# A nanobody against the helical face of a Nocardioides enoyl-CoA hydratase/isomerase

The surface this nanobody (VHH) covers is mostly helical, with small nonpolar side chains set among charged ones and an N-terminal loop along one edge. It belongs to an enoyl-CoA hydratase/isomerase family protein from Nocardioides, and the sequence shown may be just one domain. Nothing here has been measured: every structure and every effect on binding is a computed prediction.

Target: MTADTGELTHLRLERPSDGVVLLTLDNPDQRNAMSDEMTASWVRAVDQLAGDRSVRAVVVTGEGSAFTSGGQLDWLASEPDASVDALRDRMLPFYRAWLSIRRLEVPTIAAVNGPAIGAGLCLALACDMRCSRSKAPRWASPSPSSACTRAWPAPSSCPRWSATPPPATSS

Starting nanobody: QVQLQESGGGLVQPGGSLRLSCAASGTIGDSYEYGWYRQAPGKERELVASILYNGKTSYAESVEGRFTISRDNVKNTLYLQMNSLKPEDTAMYYCRDWQNRSWGQGTQVTVSS

Predicted starting complex, target first:
């Protein structure tokens, strides 16, 4: 752990070999749900990695049985009359935070160890490559197999977020 | 591009208070989290406080109860209220927008009798 990231919560950053960084989503009791704390830790970790010239590749995986169950969307259901703009204003910072991994200029690999649901699928798609224990990605098939690919189907809810430029930079 | 400018530092006696400000030139983005770091001479930068887009805050143990981070969404200005200052709070203080990847020049806080 480095002082520049502060304390990481629900996220581990490890350097298993020279030039390789492993980011582990580490909230397994909640199937690695993207809590506020995990999301903040993610933003800080990615920022550190973007400035670290010793990094050659970044691998992302989940602790335990899932990759990630995605965002904690139950709070969206509590506001059934919210305007589209209000919902967008709440969701946009969340997705921009997770998509910040696209700012890394080294290969990023999602090691999809189990289900990748909702925003978790979007995270896996934001990485350069995706690997699983099956020939079909686990998010797309119940059959166990292992495969690595650069091409996955993009759900309509993900690609629009990734195409929106950040307000302060082009990325 | 966004440039961050810290202000409000100075010399203060132990037990005193200061309020730091962080203003951006240009458009402040909708980042998920903003924070304050400090760096004492010969030490690494330390995250002391952070605030999420929804107002939830977090503090280092060394400053909890004494420092308060806040954000004025209308002015897009980040604040750090520092109370009950101690000599060990002496440091250069920096604001951070992790998604914008910029550091400001910092503002010096010196706590001495």
């Amino acid at each position: 752990m480095t002082a520049d990231t502060g304390e990481l919560t629900h996220l581990r950053l490890e350097r298993p070999s020279d030039g390789v960084v492993l980011l582990t989503l580490d909230n397994p009791d909640q199937r690695n749900a993207m809590s506020d704390e995990m999301t903040a830790s993610w933003v800080r970790a990615v920022d550190q990695l973007a400035g670290d010239r010793s990094v050659r590749a970044v691998v992302v995986t989940g602790e335990g049985s899932a990759f990630t169950s995605g965002g904690q969307l139950d709070w969206l259901a509590s506001e059934p009359d919210a305007s589209v703009d209000a919902l967008r204003d709440r969701m946009l910072p969340f997705y921009r935070a997770w998509l910040s991994i696209r700012r890394l200029e080294v290969p990023t690999i999602a090691a999809v160890n189990g289900p990748a649901i909702g925003a978790g699928l979007c995270l896996a798609l934001a990485c350069d490559m995706r690997c699983s224990r099956s020939k079909a990605p686990r998010w797309a098939s119940p059959s166990p197999s292992s495969a690595c690919t650069r091409a996955w189907p993009a759900p309509s809810s993900c690609p629009r977020w990734s195409a929106t430029p950040p307000p302060a930079t082009s990325s | 591009q966004v440039q961050l400018q810290e202000s409000g530092g100075g010399l203060v006696q132990p037990g005193g208070s200061l309020r730091l400000s962080c203003a951006a030139s240009g458009t402040i983005g909708d980042s998920y989290e903003y924070g304050w770091y400090r760096q004492a001479p010969g030490k690494e930068r330390e995250l002391v406080a952070s605030i999420l887009y929804n107002g939830k805050t977090s503090y280092a143990e060394s400053v909890e109860g004494r420092f308060t981070i806040s954000r004025d969404n209308v002015k897009n200005t980040l604040y750090l209220q520092m109370n009950s200052l101690k000599p060990e709070d002496t440091a250069m203080y920096y604001c951070r927008d992790w998604q914008n990847r910029s550091w400001g020049q910092g503002t010096q806080v010196t706590v001495s009798s």

Numbering is sequential along each chain, with no antibody scheme applied. Mutations are always in the binder. Each mutant is built on and compared with the reference, meaning the best design so far.

## CDR1 and CDR2 against the helices

Against the target, the Y32S/L52Y/Y53V form is predicted to perform far worse than the reference. In the starting design, the binder's Tyr32 hydrogen-bonds to target Asp36 and lies against Thr39, Ala40, Pro93, Phe94 and Ala97. The binder's Leu52 touches target Asp36, and its Tyr53 rests on Pro93. Removing two rings and adding another probably disrupts this fit, but the mutant has no reliable pose to inspect.

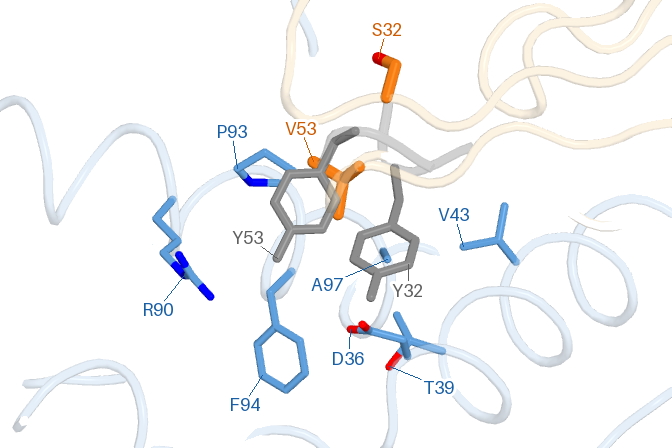
Y32S and Y53V laid onto the earlier pose near target Asp36, Pro93 and Phe94, with old side chains gray, new ones orange and target residues blue. The close-ups each come from a single predicted structure, whose polar contacts are dashed; the text follows the consensus of the predictions, so the two can differ.

The affinity prediction for Y32I alone is a steep decline. Isoleucine is still hydrophobic, but it has neither the hydroxyl that bonds to target Asp36 nor the broad ring. No convincing pose emerges, which suggests that this version of the binder leans heavily on its tyrosine.

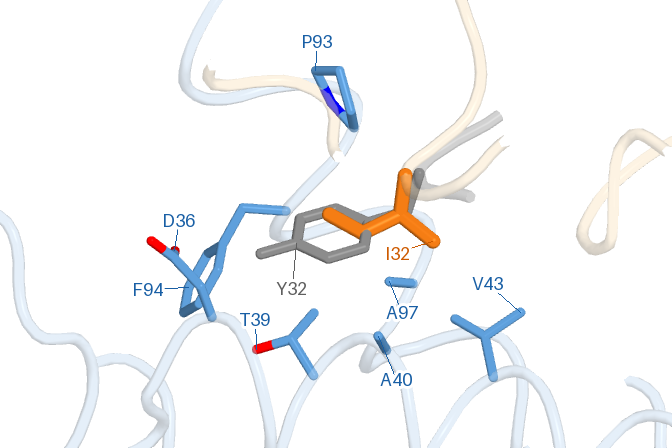
Y32I beside target Asp36, Thr39, Ala40, Pro93 and Phe94.

Consider L52V/Y53D/N54R, which is expected to weaken binding greatly. The binder's Leu52 shrinks, its ring on target Pro93 becomes a carboxylate, and its Asn54, which only grazed target Asp36, becomes a long cation. The placement is too uncertain to show which change hurts.

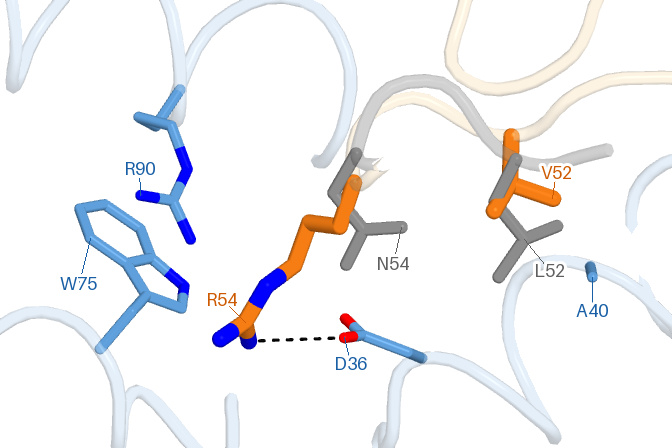
N54R and L52V with target Asp36, Ala40, Trp75 and Arg90.

## CDR3 and the CDR1 contacts

The Q99E mutant shows about the same predicted binding as the reference, and is not kept. The binder's Gln99 hydrogen-bonds to the backbone of target Arg96. Glutamate loses that bond but keeps the one from its own backbone to target Arg103. The binder's Tyr37 also stops packing against target Asp4. Neither lost contact seems essential.

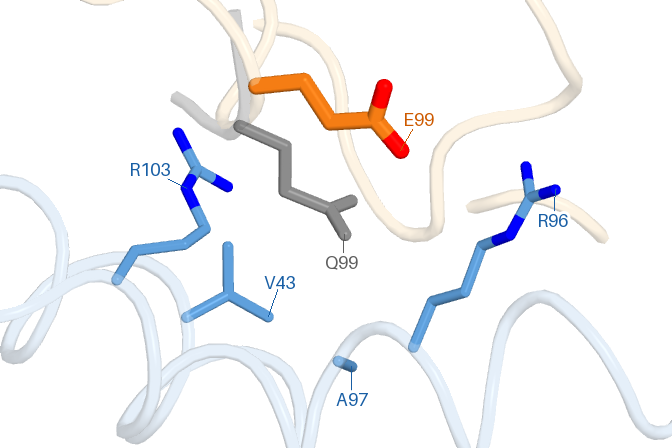
Q99E near target Arg96, Ala97 and Arg103.

Against the target, Y32F/E33L/W98Y is predicted to perform far better, and it becomes the reference. The binder's Phe32 covers the same patch as tyrosine did, without the hydrogen bond to target Asp36, which the binder's Tyr53 now supplies. Its Leu33 gives up a salt bridge to target Arg44, but keeps packing against Ala40 and Arg44 and adds Val43.

The binder's Tyr98 retains tryptophan's contacts with target Val43, Arg44 and Asp47, and gains a backbone hydrogen bond to Arg103. Some framework contacts with the target's N-terminal loop disappear. Better nonpolar packing around target Val43 is a plausible explanation, though no one mutation can take the credit.

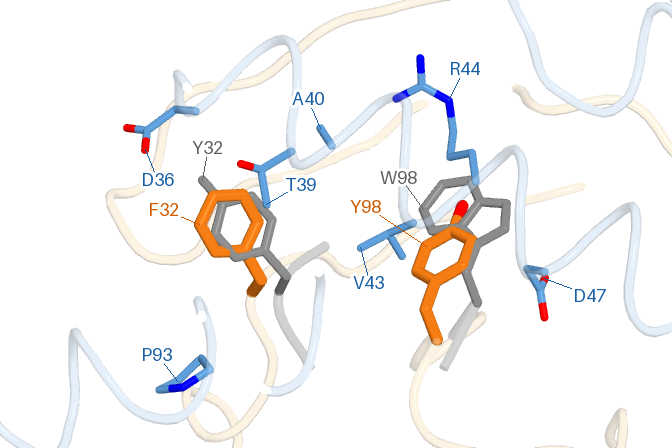
Y32F and W98Y with target Asp36, Val43, Arg44, Asp47 and Pro93.

For F32Y/R96G, predicted affinity falls sharply. The binder's Tyr32 regains its hydrogen bond to target Asp36 while its Tyr53 loses one, and its Tyr98 comes away from target Val43. Glycine also removes the salt bridge from the binder's Arg96 to target Asp47. That is a likely cost, but it cannot be separated from the change of ring.

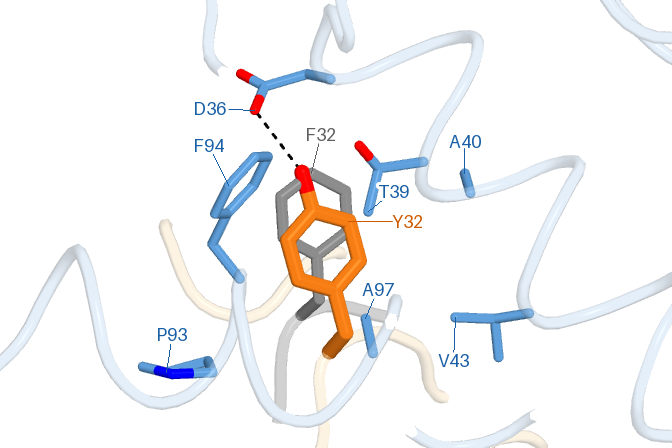
F32Y among target Asp36, Thr39, Val43, Pro93 and Phe94.

Take F32I/Y98F/R101G, which is expected to make binding much worse. The binder's Ile32 reaches target Pro93, Arg96 and Ala97, a smaller footprint than phenylalanine's. Its Phe98 keeps the tyrosine's contacts. Glycine at binder position 101 relieves a close approach of like charges with target Arg103, but also loses the packing there. These contacts do not single out a cause.

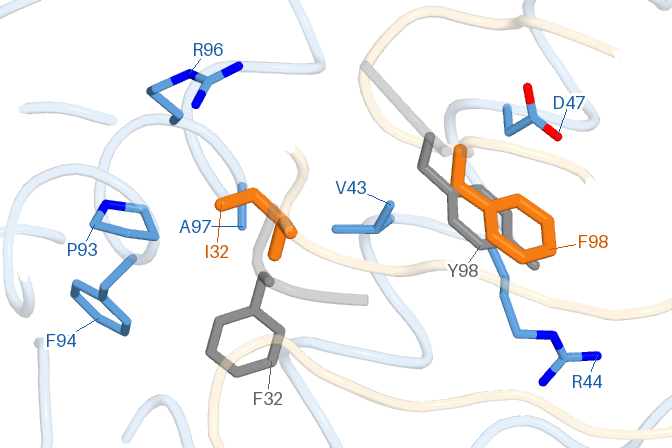
F32I and Y98F with target Val43, Arg44, Asp47, Pro93 and Ala97.

## Around the target's Asp36, Val43 and Arg44

The L52K mutant shows greatly reduced binding in the model. The binder's Leu52 sits against target Asp36, so a lysine might look like an easy salt bridge, yet no dependable pose results. Perhaps the site needs compact nonpolar packing, and partly burying a charge costs more than the pairing returns.

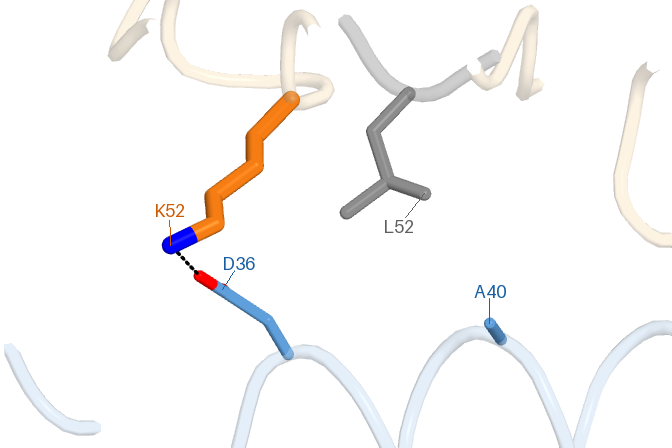
L52K next to target Asp36 and Ala40.

Against the target, D30Y/Y98I/R101Q is predicted to fare far worse than the reference, and the pose shifts. The binder's Ile98 still meets target Val43 and Asp47, but loses Arg44 and the backbone bond to Arg103. Its Tyr30 only brushes the target, as the aspartate did, and its Gln101 no longer packs on target Arg103. Losing the ring at 98 may matter, although it is not isolated here.

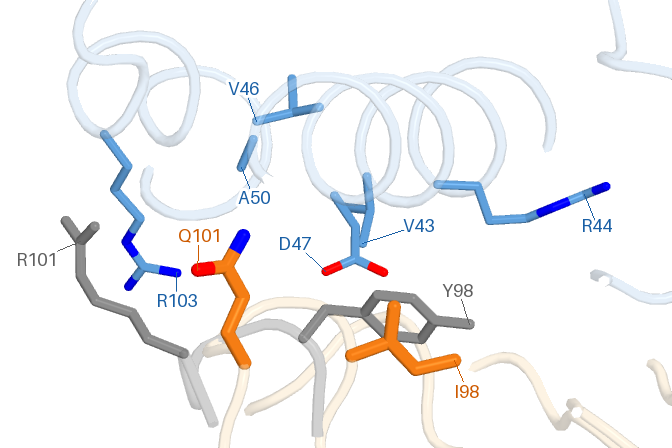
Y98I and R101Q with target Val43, Arg44, Asp47 and Arg103.

The affinity forecast for L33F is a large drop. Phenylalanine keeps leucine's contacts with target Ala40 and Arg44 but misses Val43, and the binder's Arg101 stops packing against target Arg103. A rigid ring apparently fits less well here than an aliphatic chain, so extra hydrophobic bulk is not enough.

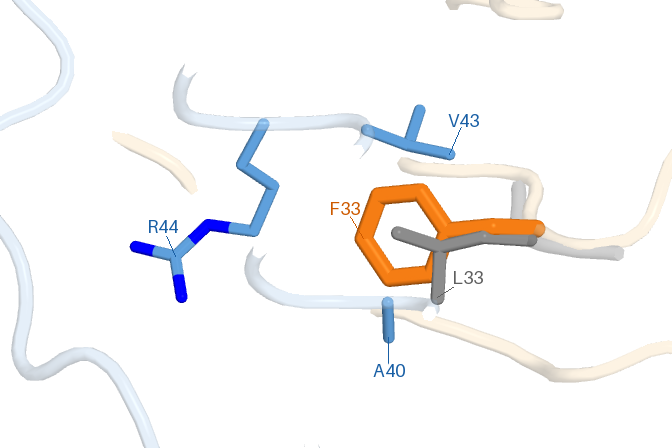
L33F against target Ala40, Val43 and Arg44.

Consider F32L/L33V/L52M, which is predicted to weaken binding severely. All three positions stay hydrophobic, yet the binder no longer settles into a credible pose. Trimming both CDR1 side chains may leave too little to cover target Ala40 and Val43, while methionine alters the shape facing Asp36. Their separate effects are unknown.

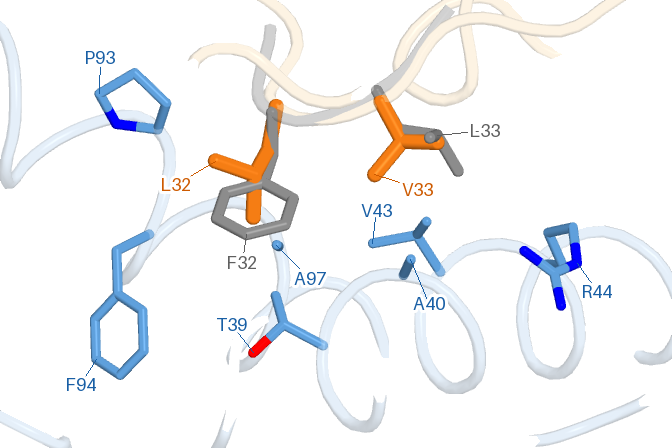
F32L and L33V near target Ala40, Val43, Arg44 and Phe94.

The F32I/L33E mutant shows much poorer predicted binding, and its pose is unresolved too. It removes the ring over target Pro93 and Phe94 and returns a charge to the spot where leucine meets Ala40 and Val43. The chance to pair with target Arg44 again is evidently not enough to rescue the combination.

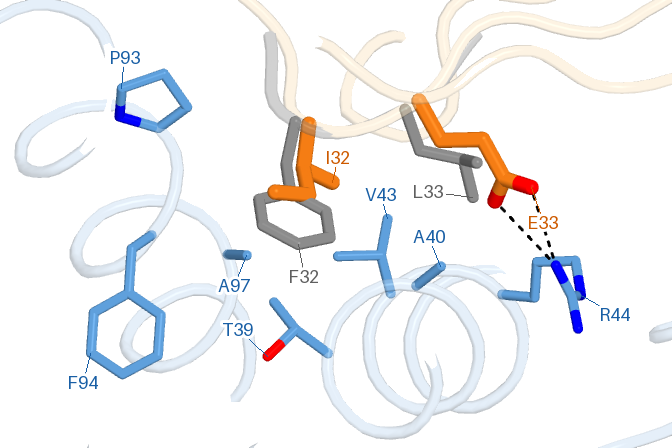
F32I and L33E with target Ala40, Val43, Arg44 and Pro93.

Against the target, F32Y/L33Y is computed to do far worse than the reference. Both binder tyrosines find hydrogen bonds, Tyr32 to target Asp36 and Tyr33 to target Arg44. However, Tyr32 loses target Ala40, and packing between the binder's Tyr53 and target Asp36 disappears, as does that between its Arg101 and target Arg103. Adjacent rings may be too bulky, whatever bonds they add.

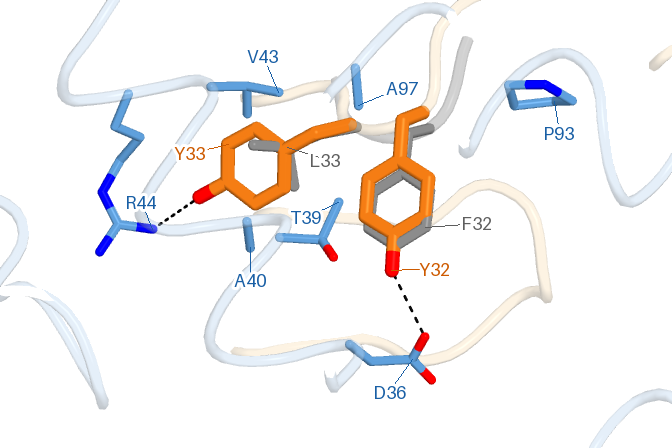
F32Y and L33Y with target Asp36, Ala40, Val43 and Arg44.

## Charged partners and nonpolar packing across the helices

Predicted affinity for K56T is essentially unchanged, so the reference keeps its lysine. The binder's Lys56 forms a salt bridge with target Glu37, whereas threonine makes no lasting contact. Exposed ion pairs often contribute little because water competes for both partners, and that may be the case here.

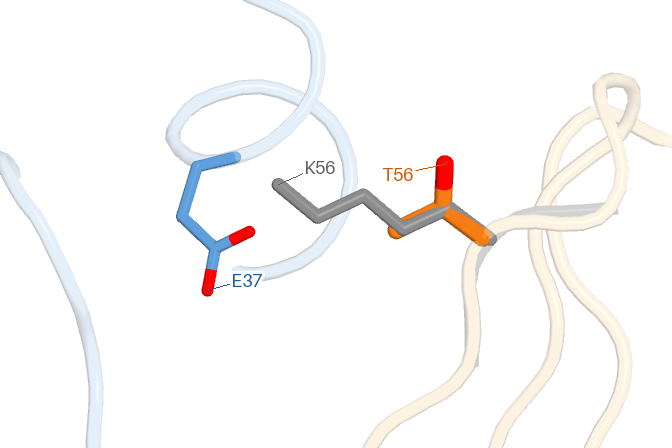
K56T near target Glu37.

Now take Y98M, which is expected to reduce binding substantially. The binder's Tyr98 lies against target Val43, Arg44 and Asp47, with a backbone bond to Arg103, while methionine only skims all four. New contacts elsewhere, including a hydrogen bond from the binder's Asn54 to target Asp36, do not compensate. This single mutation suggests that the site needs a broad, flat side chain.

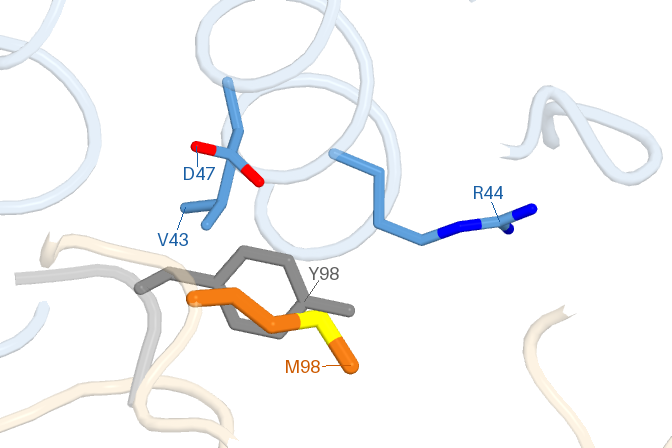
Y98M beside target Val43, Arg44 and Asp47.

The L33P/R96G mutant shows far weaker predicted binding, with no trustworthy pose. Proline restricts the CDR1 backbone and replaces the leucine that reached target Ala40, Val43 and Arg44. Glycine removes the arginine that paired with target Asp47. Either could be responsible.

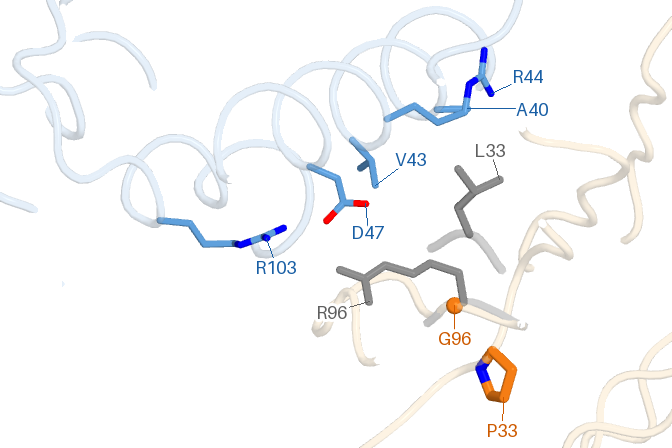
L33P and R96G laid onto the earlier pose, with target Val43, Arg44, Asp47 and Arg103.

Against the target, F32I alone is predicted to perform better than the reference, and it is carried forward. The binder's Ile32 leaves target Asp36, Thr39, Ala40 and Phe94, keeps Pro93 and Ala97, and adds Val43 and Arg96. Its neighbors adjust: the binder's Leu52 picks up target Ala40 as its Leu33 lets go, and its Tyr53 moves from target Asp36 to Pro93. The binder's Leu47 also regains target Gly6.

The smaller side chain may let CDR2 settle differently, but background matters. Isoleucine did badly in the starting design and in F32I/L33E, both of which have glutamate at binder position 33, so it probably needs a nonpolar neighbor. The comparison also points to Y98F, R101G or both as the trouble in F32I/Y98F/R101G.

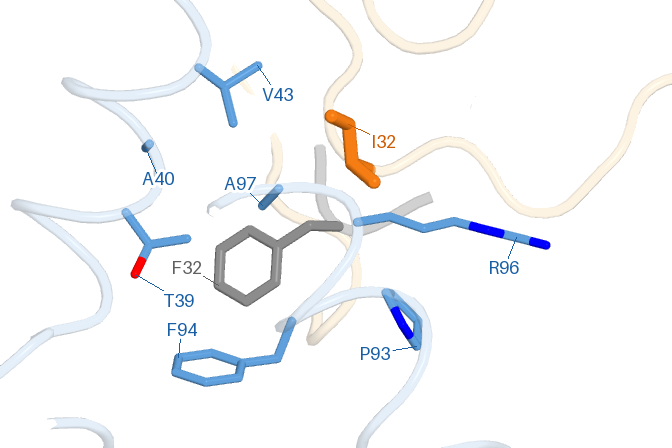
F32I among target Val43, Pro93, Arg96 and Ala97.

The affinity prediction for L33M/S58H is an improvement, making it the new reference. The binder's Met33 holds target Val43 and Arg44 and recovers Ala40, plausibly because a flexible, unbranched chain can follow the helix surface. Its His58 packs against target Glu7 and Arg44, where serine had no stable contact. Either or both could account for the gain.

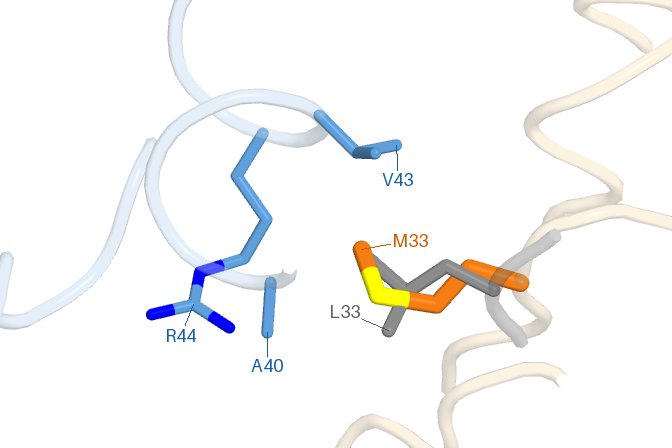
L33M against target Ala40, Val43 and Arg44.

## The resulting complex

The best design overall carries Y32I/E33M/S58H/W98Y relative to the start. It is predicted to bind far better than the starting nanobody, and its interface is modelled with confidence.

Final nanobody: QVQLQESGGGLVQPGGSLRLSCAASGTIGDSIMYGWYRQAPGKERELVASILYNGKTHYAESVEGRFTISRDNVKNTLYLQMNSLKPEDTAMYYCRDYQNRSWGQGTQVTVSS

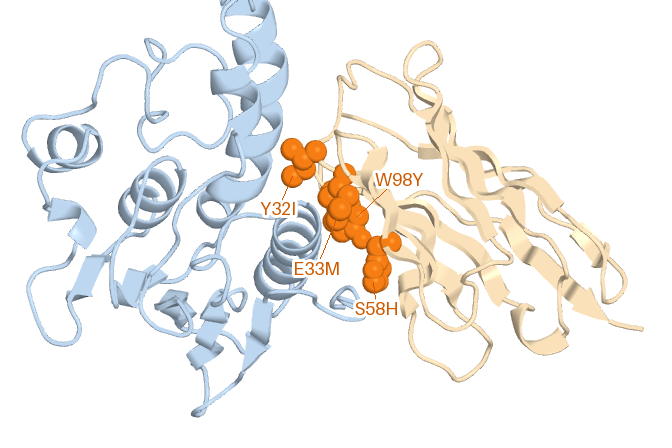
The whole final complex, with the target pale blue, the binder pale orange and side chains that differ from the start as orange spheres.

## What this target wants from a binder

The predictions favor close packing around the target's Ala40, Val43 and Arg44, extending to Pro93 and Ala97. Binder positions 32, 33 and 98 carry that core. Position 33 does best with leucine or methionine, and position 32 with isoleucine once 33 is nonpolar. Position 98 favors an aromatic ring, with tyrosine in all the best designs.

Around the core, the models favor keeping the binder's Leu52 against target Asp36, Thr39 and Ala40, and its Tyr53 against target Pro93 and Phe94. The binder's Arg96 and Arg101 both pair with target Asp47 in the final model, and are worth keeping, though neither was changed alone. Its His58 adds cover over target Arg44, while binder positions 56 and 99 tolerate the substitutions tried.

The predictions argue against rings at binder position 33, glutamate there beside Ile32, lysine at 52 and loss of the ring at 98. On this surface, they tend to reward well-fitted side chains more than extra hydrogen bonds or charges.